Reading nanobody edits against an IrrE N-terminal-like domain

The target is an IrrE N-terminal-like domain-containing protein from Bacteroidota, possibly shown here as a single domain. Its site spans a loop, short strands and neighbouring helices, mixing nonpolar and charged side chains.

Target sequence: MTKTIKNGQELAQAVVEQYGTTDPFLLAELAGIKVDYARWHPLSWGEYDSRSRSICLNLNAPIPLTEVLGHELGHYFAGEMMGRKCKRDEELIAGDFVQQLQFYCLSSNG

Starting nanobody: QVQLVESGGGSVQAGGSLRLSCAASGSISDFRSLGWFRQAPGKEREGVAALHLSYSAPYYADSVKGRFTVSLDNAKNTVYLQMNSLKPEDTALYYCAAKRRRLYYDSGSSGIDYWGQGTQVTVSA

Structure prediction before any mutation:
């Protein structure tokens, strides 16, 4: 069975199957993405820099940094595994991606 | 190209309320996040409240938590700031700001893409 990845839920499934974890920090490590921290304005809680292959997390974010990192990884993996499909939906895909990772974590803990 | 237009500023006595509006030209789906900043005389511009369109929780500065509420009307492409229990220290020029949605993932910008003209809020003791 071969399936084209069509949404953030399927993206999360593919990523977890490939890397064997739902932990965003471990996913970043395994994907070779450096995680940095800083404080800046509140319109951005995380930023990816493809030149340095790093994600910077805003310590001022009002939600857990694991969720912010999961969201930014959703953007990264969408680009890697879905290409230029439905670019206007990428923010939705990233949001669904992190929600699906959280669902797997809760389901595996029972 | 994209314009952000604020309205709703004015003068009010301490303890009063104001509601600011920020109408965006184009579609809200073109943005990753929208929010409000303010700048008081002699001070640096500071973030007040923000919405990220993919997250469930808004951001609020500590000085306004419990008094201000940011919200969005997708049908009207408008973001609001409800300001209750206003204090003289809330006196400032309030700006709407937004970041663009990225069309594909590459190096992000930490800067803000669009600013409104600002609307004055003055709170008398």
């Amino acid at each position: 069975m071969t399936k084209t990845i069509k949404n953030g839920q399927e993206l999360a499934q593919a990523v977890v199957e490939q890397y064997g974890t739902t932990d965003p920090f471990l996913l970043a490590e395994l994907a070779g993405i450096k995680v940095d921290y800083a404080r800046w304005h509140p319109l951005s809680w995380g930023e990816y820099d493809s030149r340095s292959r790093s994600i910077c997390l805003n310590l001022n974010a009002p939600i857990p940094l694991t969720e912010v990192l999961g969201h930014e990884l959703g953007h990264y993996f969408a680009g890697e595994m879905m290409g230029r499909k439905c670019k206007r939906d990428e923010e939705l895909i990233a949001g669904d991606f992190v929600q699906q990772l959280q669902f797997y974590c809760l389901s595996s803990n029972g | 190209q994209v314009q952000l237009v604020e309205s709703g500023g004015g003068s009010v006595q301490a303890g009063g309320s104001l509601r600011l509006s920020c109408a965006a030209s184009g579609s809200i789906s073109d943005f990753r996040s929208l929010g409000w900043f303010r700048q008081a005389p002699g001070k640096e511009r500071e973030g007040v409240a923000a919405l990220h369109l993919s997250y469930s929780a808004p951001y609020y500065a500590d000085s306004v938590k419990g008094r201000f509420t940011v919200s969005l009307d997708n049908a009207k492409n408008t973001v609001y700031l409800q300001m209750n229990s206003l204090k003289p220290e809330d006196t400032a020029l309030y700006y709407c700001a937004a970041k663009r949605r990225r069309l594909y993932y590459d190096s992000g910008s930490s800067g803000i893409d669009y600013w409104g003209q600002g609307t004055q809020v003055t709170v008398s003791a």

Nothing here has been tested experimentally; structures and outcomes alike are model predictions. Numbering runs sequentially along each chain, without an antibody scheme. Edits are always in the binder, and each mutant is built on and compared with the current lead, initially the starting nanobody.

In CDR2, Ser54 hydrogen-bonds to target Glu91, Tyr55 packs against target Trp45, Ile63 and His71, and Tyr59 rests on target Pro42 and Pro62. For predicted binding, is S54K+Y55M+Y59F an upgrade or a downgrade? A large downgrade. The mutant has no reliable docked position, so its contacts cannot be read. Losing a hydrogen bond and aromatic packing together may be responsible, but no edit can be singled out.

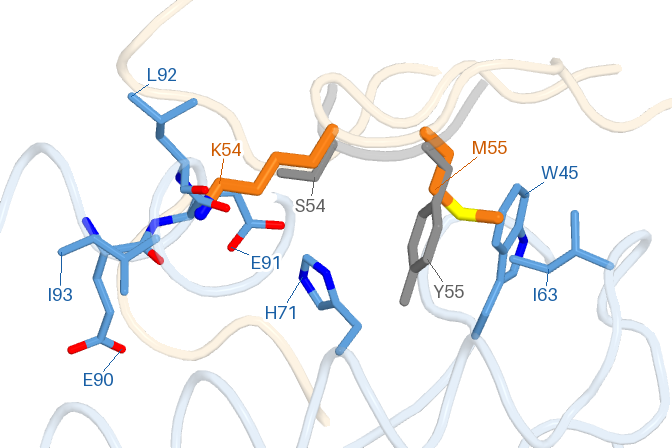
Y55M and S54K laid onto the lead's pose near target Trp45, His71 and Glu91, with old side chains gray, new ones orange and target residues blue. In every panel, a dashed line is a polar contact in that particular model; some don't hold up in repeat predictions, and the text doesn't count them.

Ser33 in CDR1 touches target Leu43 and hydrogen-bonds to its backbone. Is S33A likely to harm binding? Yes, the predicted harm is severe, and the binder no longer docks convincingly. Alanine lacks the hydroxyl, suggesting that this small polar contact helps seat the starting design.

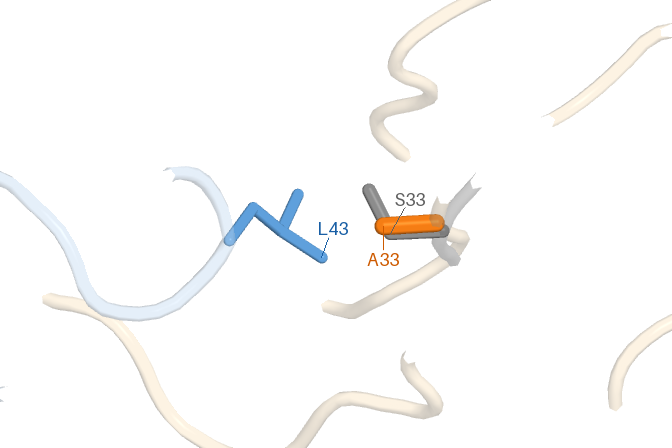
S33A beside target Leu43.

Gly108 in CDR3 makes a backbone-to-backbone hydrogen bond with target Tyr48. Would G108S be expected to bind more weakly or more strongly? More strongly, most likely, and it becomes the current lead. Serine hydrogen-bonds to target Glu47 and the Tyr48 backbone, while binder Arg32 trades a salt bridge with target Glu91 for one with Glu47. A small polar side chain seems to suit this strand and may steady the loop.

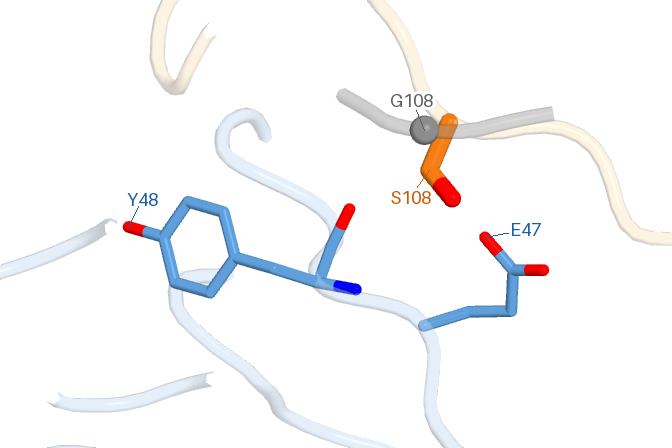
G108S beside target Glu47 and Tyr48.

Pro58 in CDR2 grazes target Pro62, and Leu103 in CDR3 lies against target Lys87 and Glu90. Does P58T+L103S gain or lose predicted affinity? It gains, and both edits are carried forward. The new side chains touch little, but binder Ala57 now meets target Trp45, and binder Tyr105 hydrogen-bonds to the backbone of target Gly83 and Arg84. The benefit may come from letting neighbours settle, though the edits' shares are unknown.

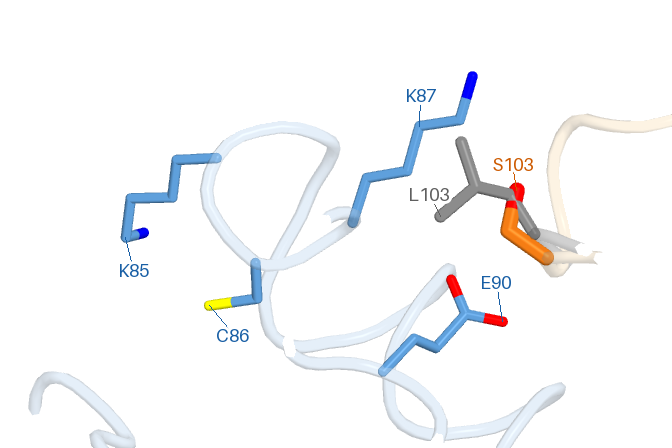
L103S near target Lys87 and Glu90.

Tyr55 sits against target Trp45, Ile63 and His71, while Ile112 in CDR3 covers target His41 and Leu43. Does Y55F+I112L favour binding or disfavour it? The prediction disfavours it. Phenylalanine keeps the ring's contacts and adds target Glu67 and Val68, but Leu112 has no lasting hold on the target. Isoleucine's branching may fit better, although the missing tyrosine hydroxyl could also matter.

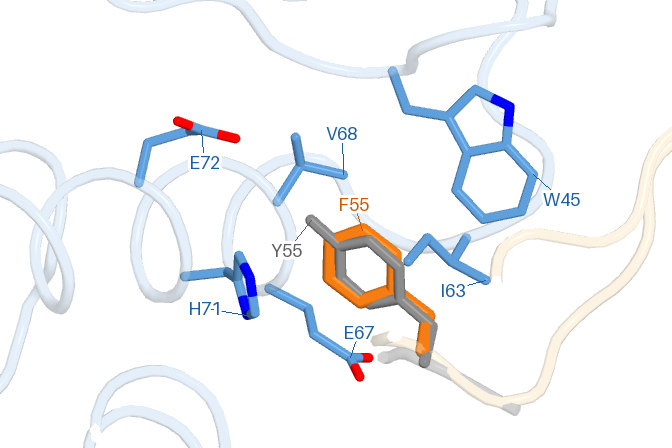
Y55F among target Trp45, Ile63, Val68 and His71.

In the current lead, Ser103 touches target Lys87 and Ser108 touches target Asp49. Is S103L+S108G worth pursuing for binding? No, it is predicted to bind worse. Leucine still meets Lys87 and glycine regains its backbone bond to target Tyr48, but binder Tyr104 and Tyr105 lose hydrogen bonds to target Glu90 and Gly79, respectively. This fits the earlier gain from Ser108, without settling the role of position 103.

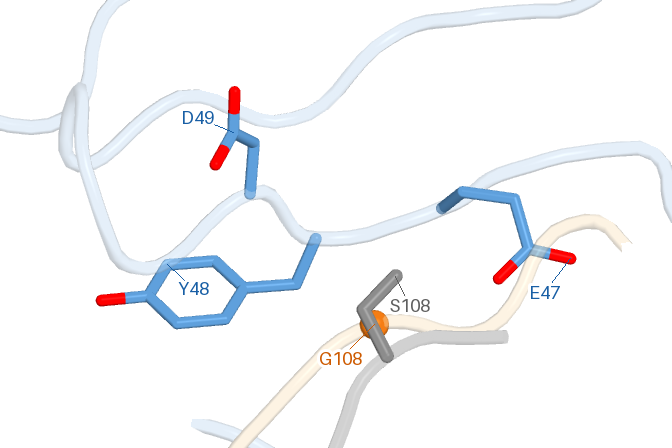
S108G beside target Glu47, Tyr48 and Asp49.

Ser33 holds target Leu43. Tyr104 in CDR3 nestles among target Tyr48, His75, Tyr76, Gly79 and Glu80, hydrogen-bonding to Glu80 and, through its backbone, to Glu90. Is S33G+Y104S a predicted upgrade or downgrade? A downgrade. Gly33 only brushes Leu43, and Ser104 makes new hydrogen bonds but packs against Tyr48 alone, probably leaving the pocket underfilled. The binder still docks without a hydroxyl at 33, so that group is not indispensable in this lead.

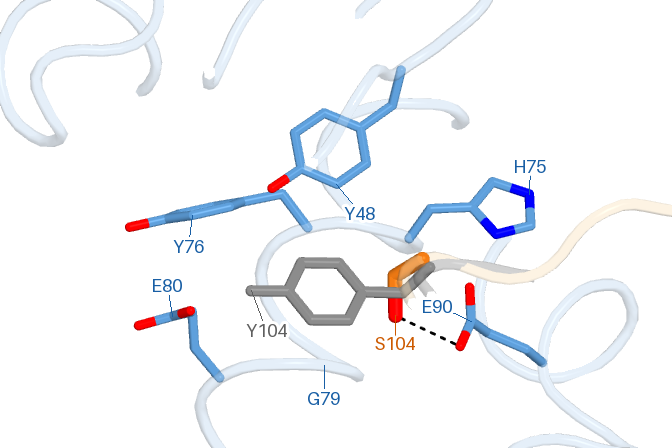
Y104S among target Tyr48, His75, Tyr76 and Glu80.

Tyr59 now lies across target Pro42, Trp45 and Pro62, and Tyr104 fills the pocket around target Tyr48 and Tyr76. Is Y59L+Y104P likely to harm binding? Yes, the predicted loss is large, with no dependable binding position. Both aromatic rings are gone, and proline cannot donate a backbone hydrogen bond, so either lost packing or a distorted CDR3 could be responsible.

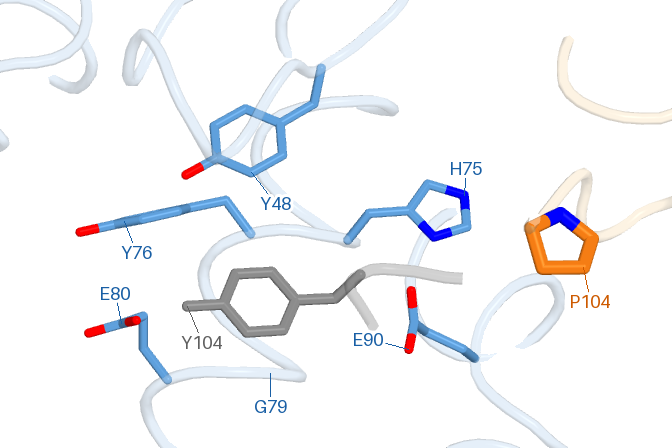
Y104P laid onto the lead's pose near target Tyr48, Tyr76 and Glu90.

Ser33 bonds to target Leu43, and Thr58 skims target Trp45 and Pro62. Tyr105 in CDR3 hydrogen-bonds to the backbone of target Gly79, Gly83 and Arg84 and leans on Lys87. Would S33G+T58P+Y105G be expected to bind more weakly or more strongly? Much more weakly. Gly33 and Pro58 make little or no contact, and Gly105 offers only a backbone bond to target Ser50. Binder Ala57 also leaves target Trp45, and binder Asp106 loses its salt bridge to Lys87. Weakening several attachment points at once is a plausible cause.

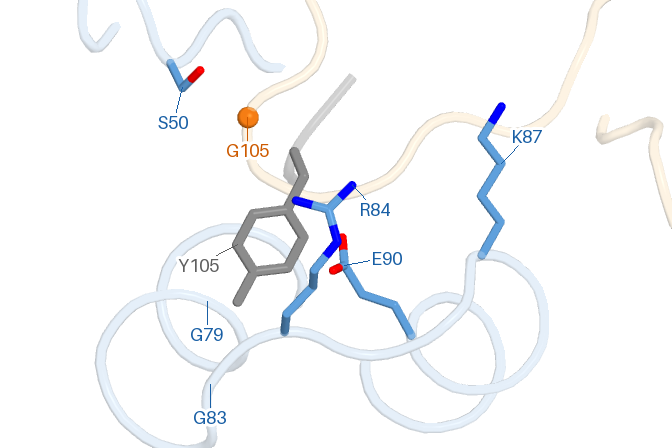
Y105G near target Gly79, Gly83, Arg84 and Lys87.

Ser33 and Tyr105 make those same contacts, and Ser108 rests on target Asp49. Does S33G+Y105G+S108G gain or lose predicted affinity? It loses affinity. Gly33 and Gly108 touch only faintly, Gly105 again bonds to target Ser50, and the Asp106 salt bridge again disappears. Glycines remove packing and probably loosen the loops. The loss is milder than in the previous mutant, hinting that restoring Pro58 costs more than restoring Gly108 in this setting.

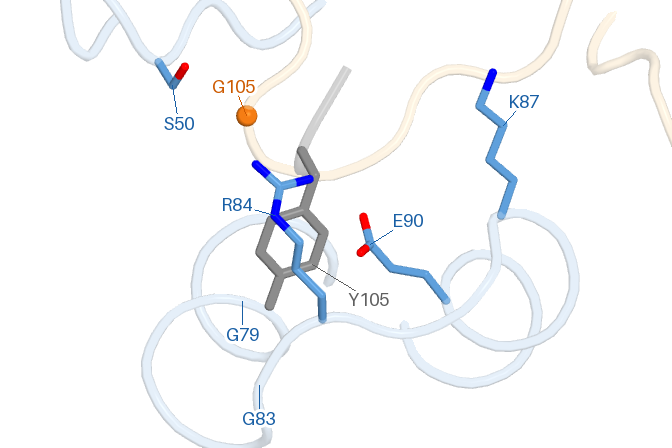
Y105G near target Ser50, Gly83, Arg84 and Lys87.

Asp106 in CDR3 forms a salt bridge with target Lys87. Does D106W favour binding or disfavour it? The prediction strongly disfavours it, and no trustworthy complex emerges. Tryptophan removes the complementary charge and adds considerable bulk. Since other mutants dock without this salt bridge, crowding may contribute too.

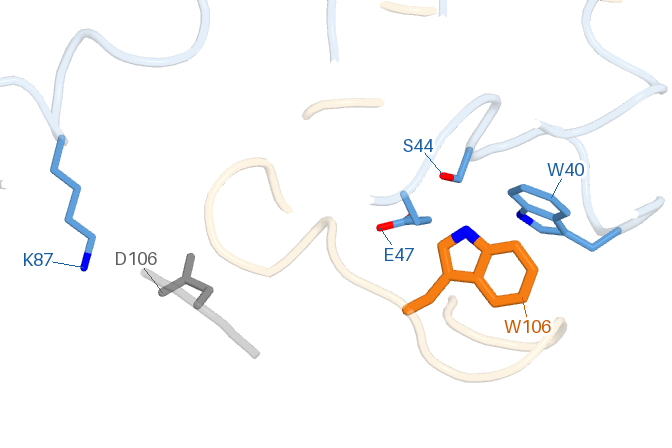
D106W laid onto the lead's pose near target Trp40, Glu47 and Lys87.

Tyr104 occupies its pocket and bonds to target Glu80, while Ser109 in CDR3 just reaches target Glu47. Is Y104H+S109L worth pursuing for binding? No, modelled binding is worse. Histidine contacts target His75, Gly79 and Glu90 but leaves Tyr48, Tyr76 and Glu80, and binder Tyr105 loses hydrogen bonds. Leu109 presses on Glu47. The smaller, more polar ring may fit poorly, or leucine may be unwelcome beside a carboxylate.

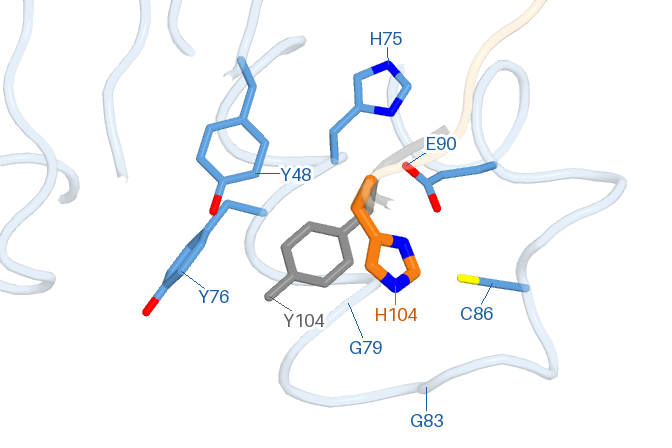
Y104H among target Tyr48, His75, Tyr76 and Glu90.

Ser110 in CDR3 hydrogen-bonds through its backbone to target His41. For predicted binding, is S110P an upgrade or a downgrade? Neither; it is a sideways move, and the current lead stays. Proline preserves the backbone bond, suggesting that the serine side chain contributes little.

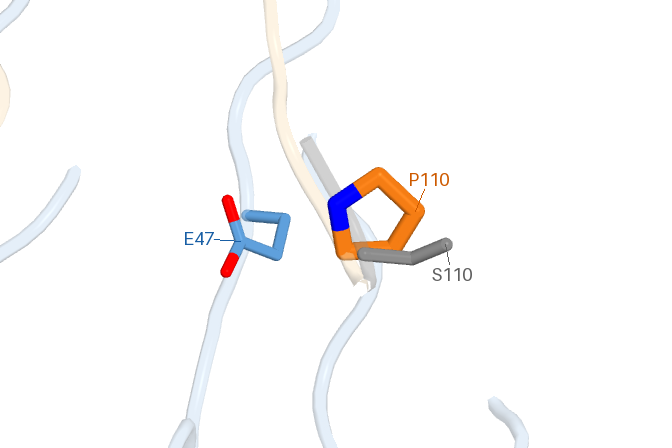
S110P with target Glu47 nearby.

Tyr59 spans target Pro42, Trp45 and Pro62. Is Y59V likely to harm binding? Yes, it is predicted to be harmful. Valine keeps Trp45 and Pro62 but no longer reaches Pro42. Aromatic rings stack well against prolines, and a short branched side chain probably cannot cover both.

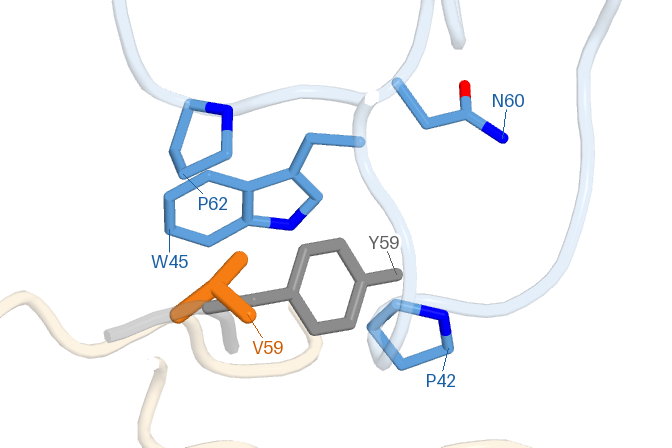
Y59V near target Pro42, Trp45 and Pro62.

Ala50 in CDR2 touches target Pro42, Arg101 in CDR3 lies against target Glu91, and Ser110 bonds to target His41. Would A50V+R101L+S110P be expected to bind more weakly or more strongly? More strongly, and it becomes the current lead. Val50 extends to target Leu43, Leu101 packs along target Lys87, Arg88 and Glu91, and Pro110 adds target Trp40. Binder Ser29, Arg32 and Tyr55 gain polar contacts, though Tyr105 gives up some of its hold. As S110P alone was neutral, the gain probably involves fuller nonpolar packing at 50, removal of a positive charge beside Lys87 and Arg88, or both.

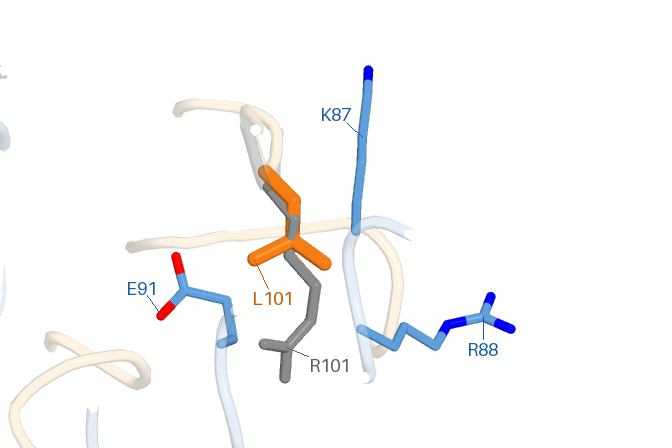
R101L beside target Lys87, Arg88 and Glu91.

Tyr104 still fills its pocket, with hydrogen bonds to target Glu80 and Glu90. Does Y104F gain or lose predicted affinity? Neither; it is about unchanged, and the edit is not kept. Phenylalanine retains packing on target Tyr48 and Tyr76 and the backbone bond to Glu90, while its other contacts lapse. The ring therefore seems to matter more than the hydroxyl.

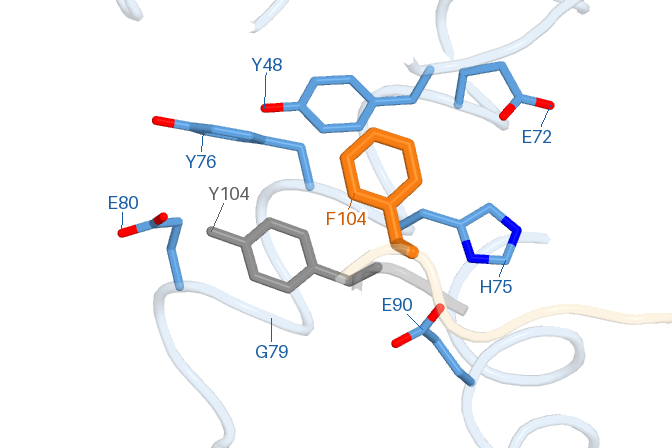
Y104F among target Tyr48, Tyr76, Glu80 and Glu90.

The best design overall carries A50V+P58T+R101L+L103S+G108S+S110P. It is predicted to bind far better than the starting nanobody, with a confidently modelled interface.

Final nanobody: QVQLVESGGGSVQAGGSLRLSCAASGSISDFRSLGWFRQAPGKEREGVAVLHLSYSATYYADSVKGRFTVSLDNAKNTVYLQMNSLKPEDTALYYCAAKRLRSYYDSSSPGIDYWGQGTQVTVSA

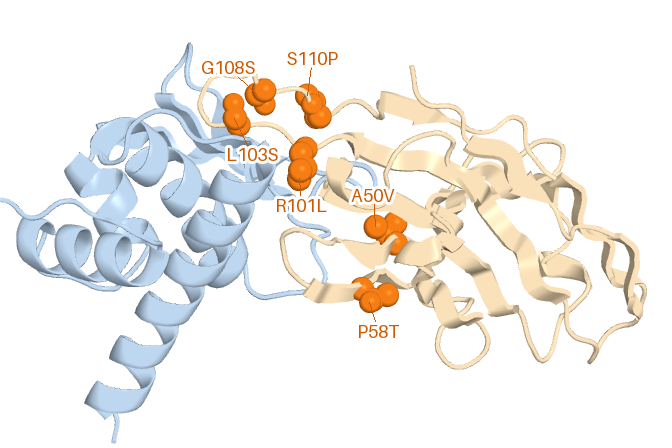
The whole final complex, with the target pale blue, the binder pale orange and side chains that differ from the start as orange spheres.

The predictions favour nonpolar cover for the target loop from His41 to Trp45, supplied by binder Phe37, Val50, Tyr55, Tyr59 and Ile112, with Ser33 bonding to that loop's backbone. In CDR3 they favour tyrosine or phenylalanine at 104, a small polar serine at 108 and aspartate at 106 facing target Lys87. Leu101, Tyr105, Thr58 and Ser103 are supported only by combined edits, and position 110 accepts serine or proline. Binder Arg32, Lys99 and Arg102 complement target Glu47, Glu72 and Glu91 in the model, though they were never varied. The changes to avoid, by these predictions, are alanine at 33, valine at 59, tryptophan at 106, and combinations that strip the rings from 55, 104 or 105 or replace several contacting side chains with glycine.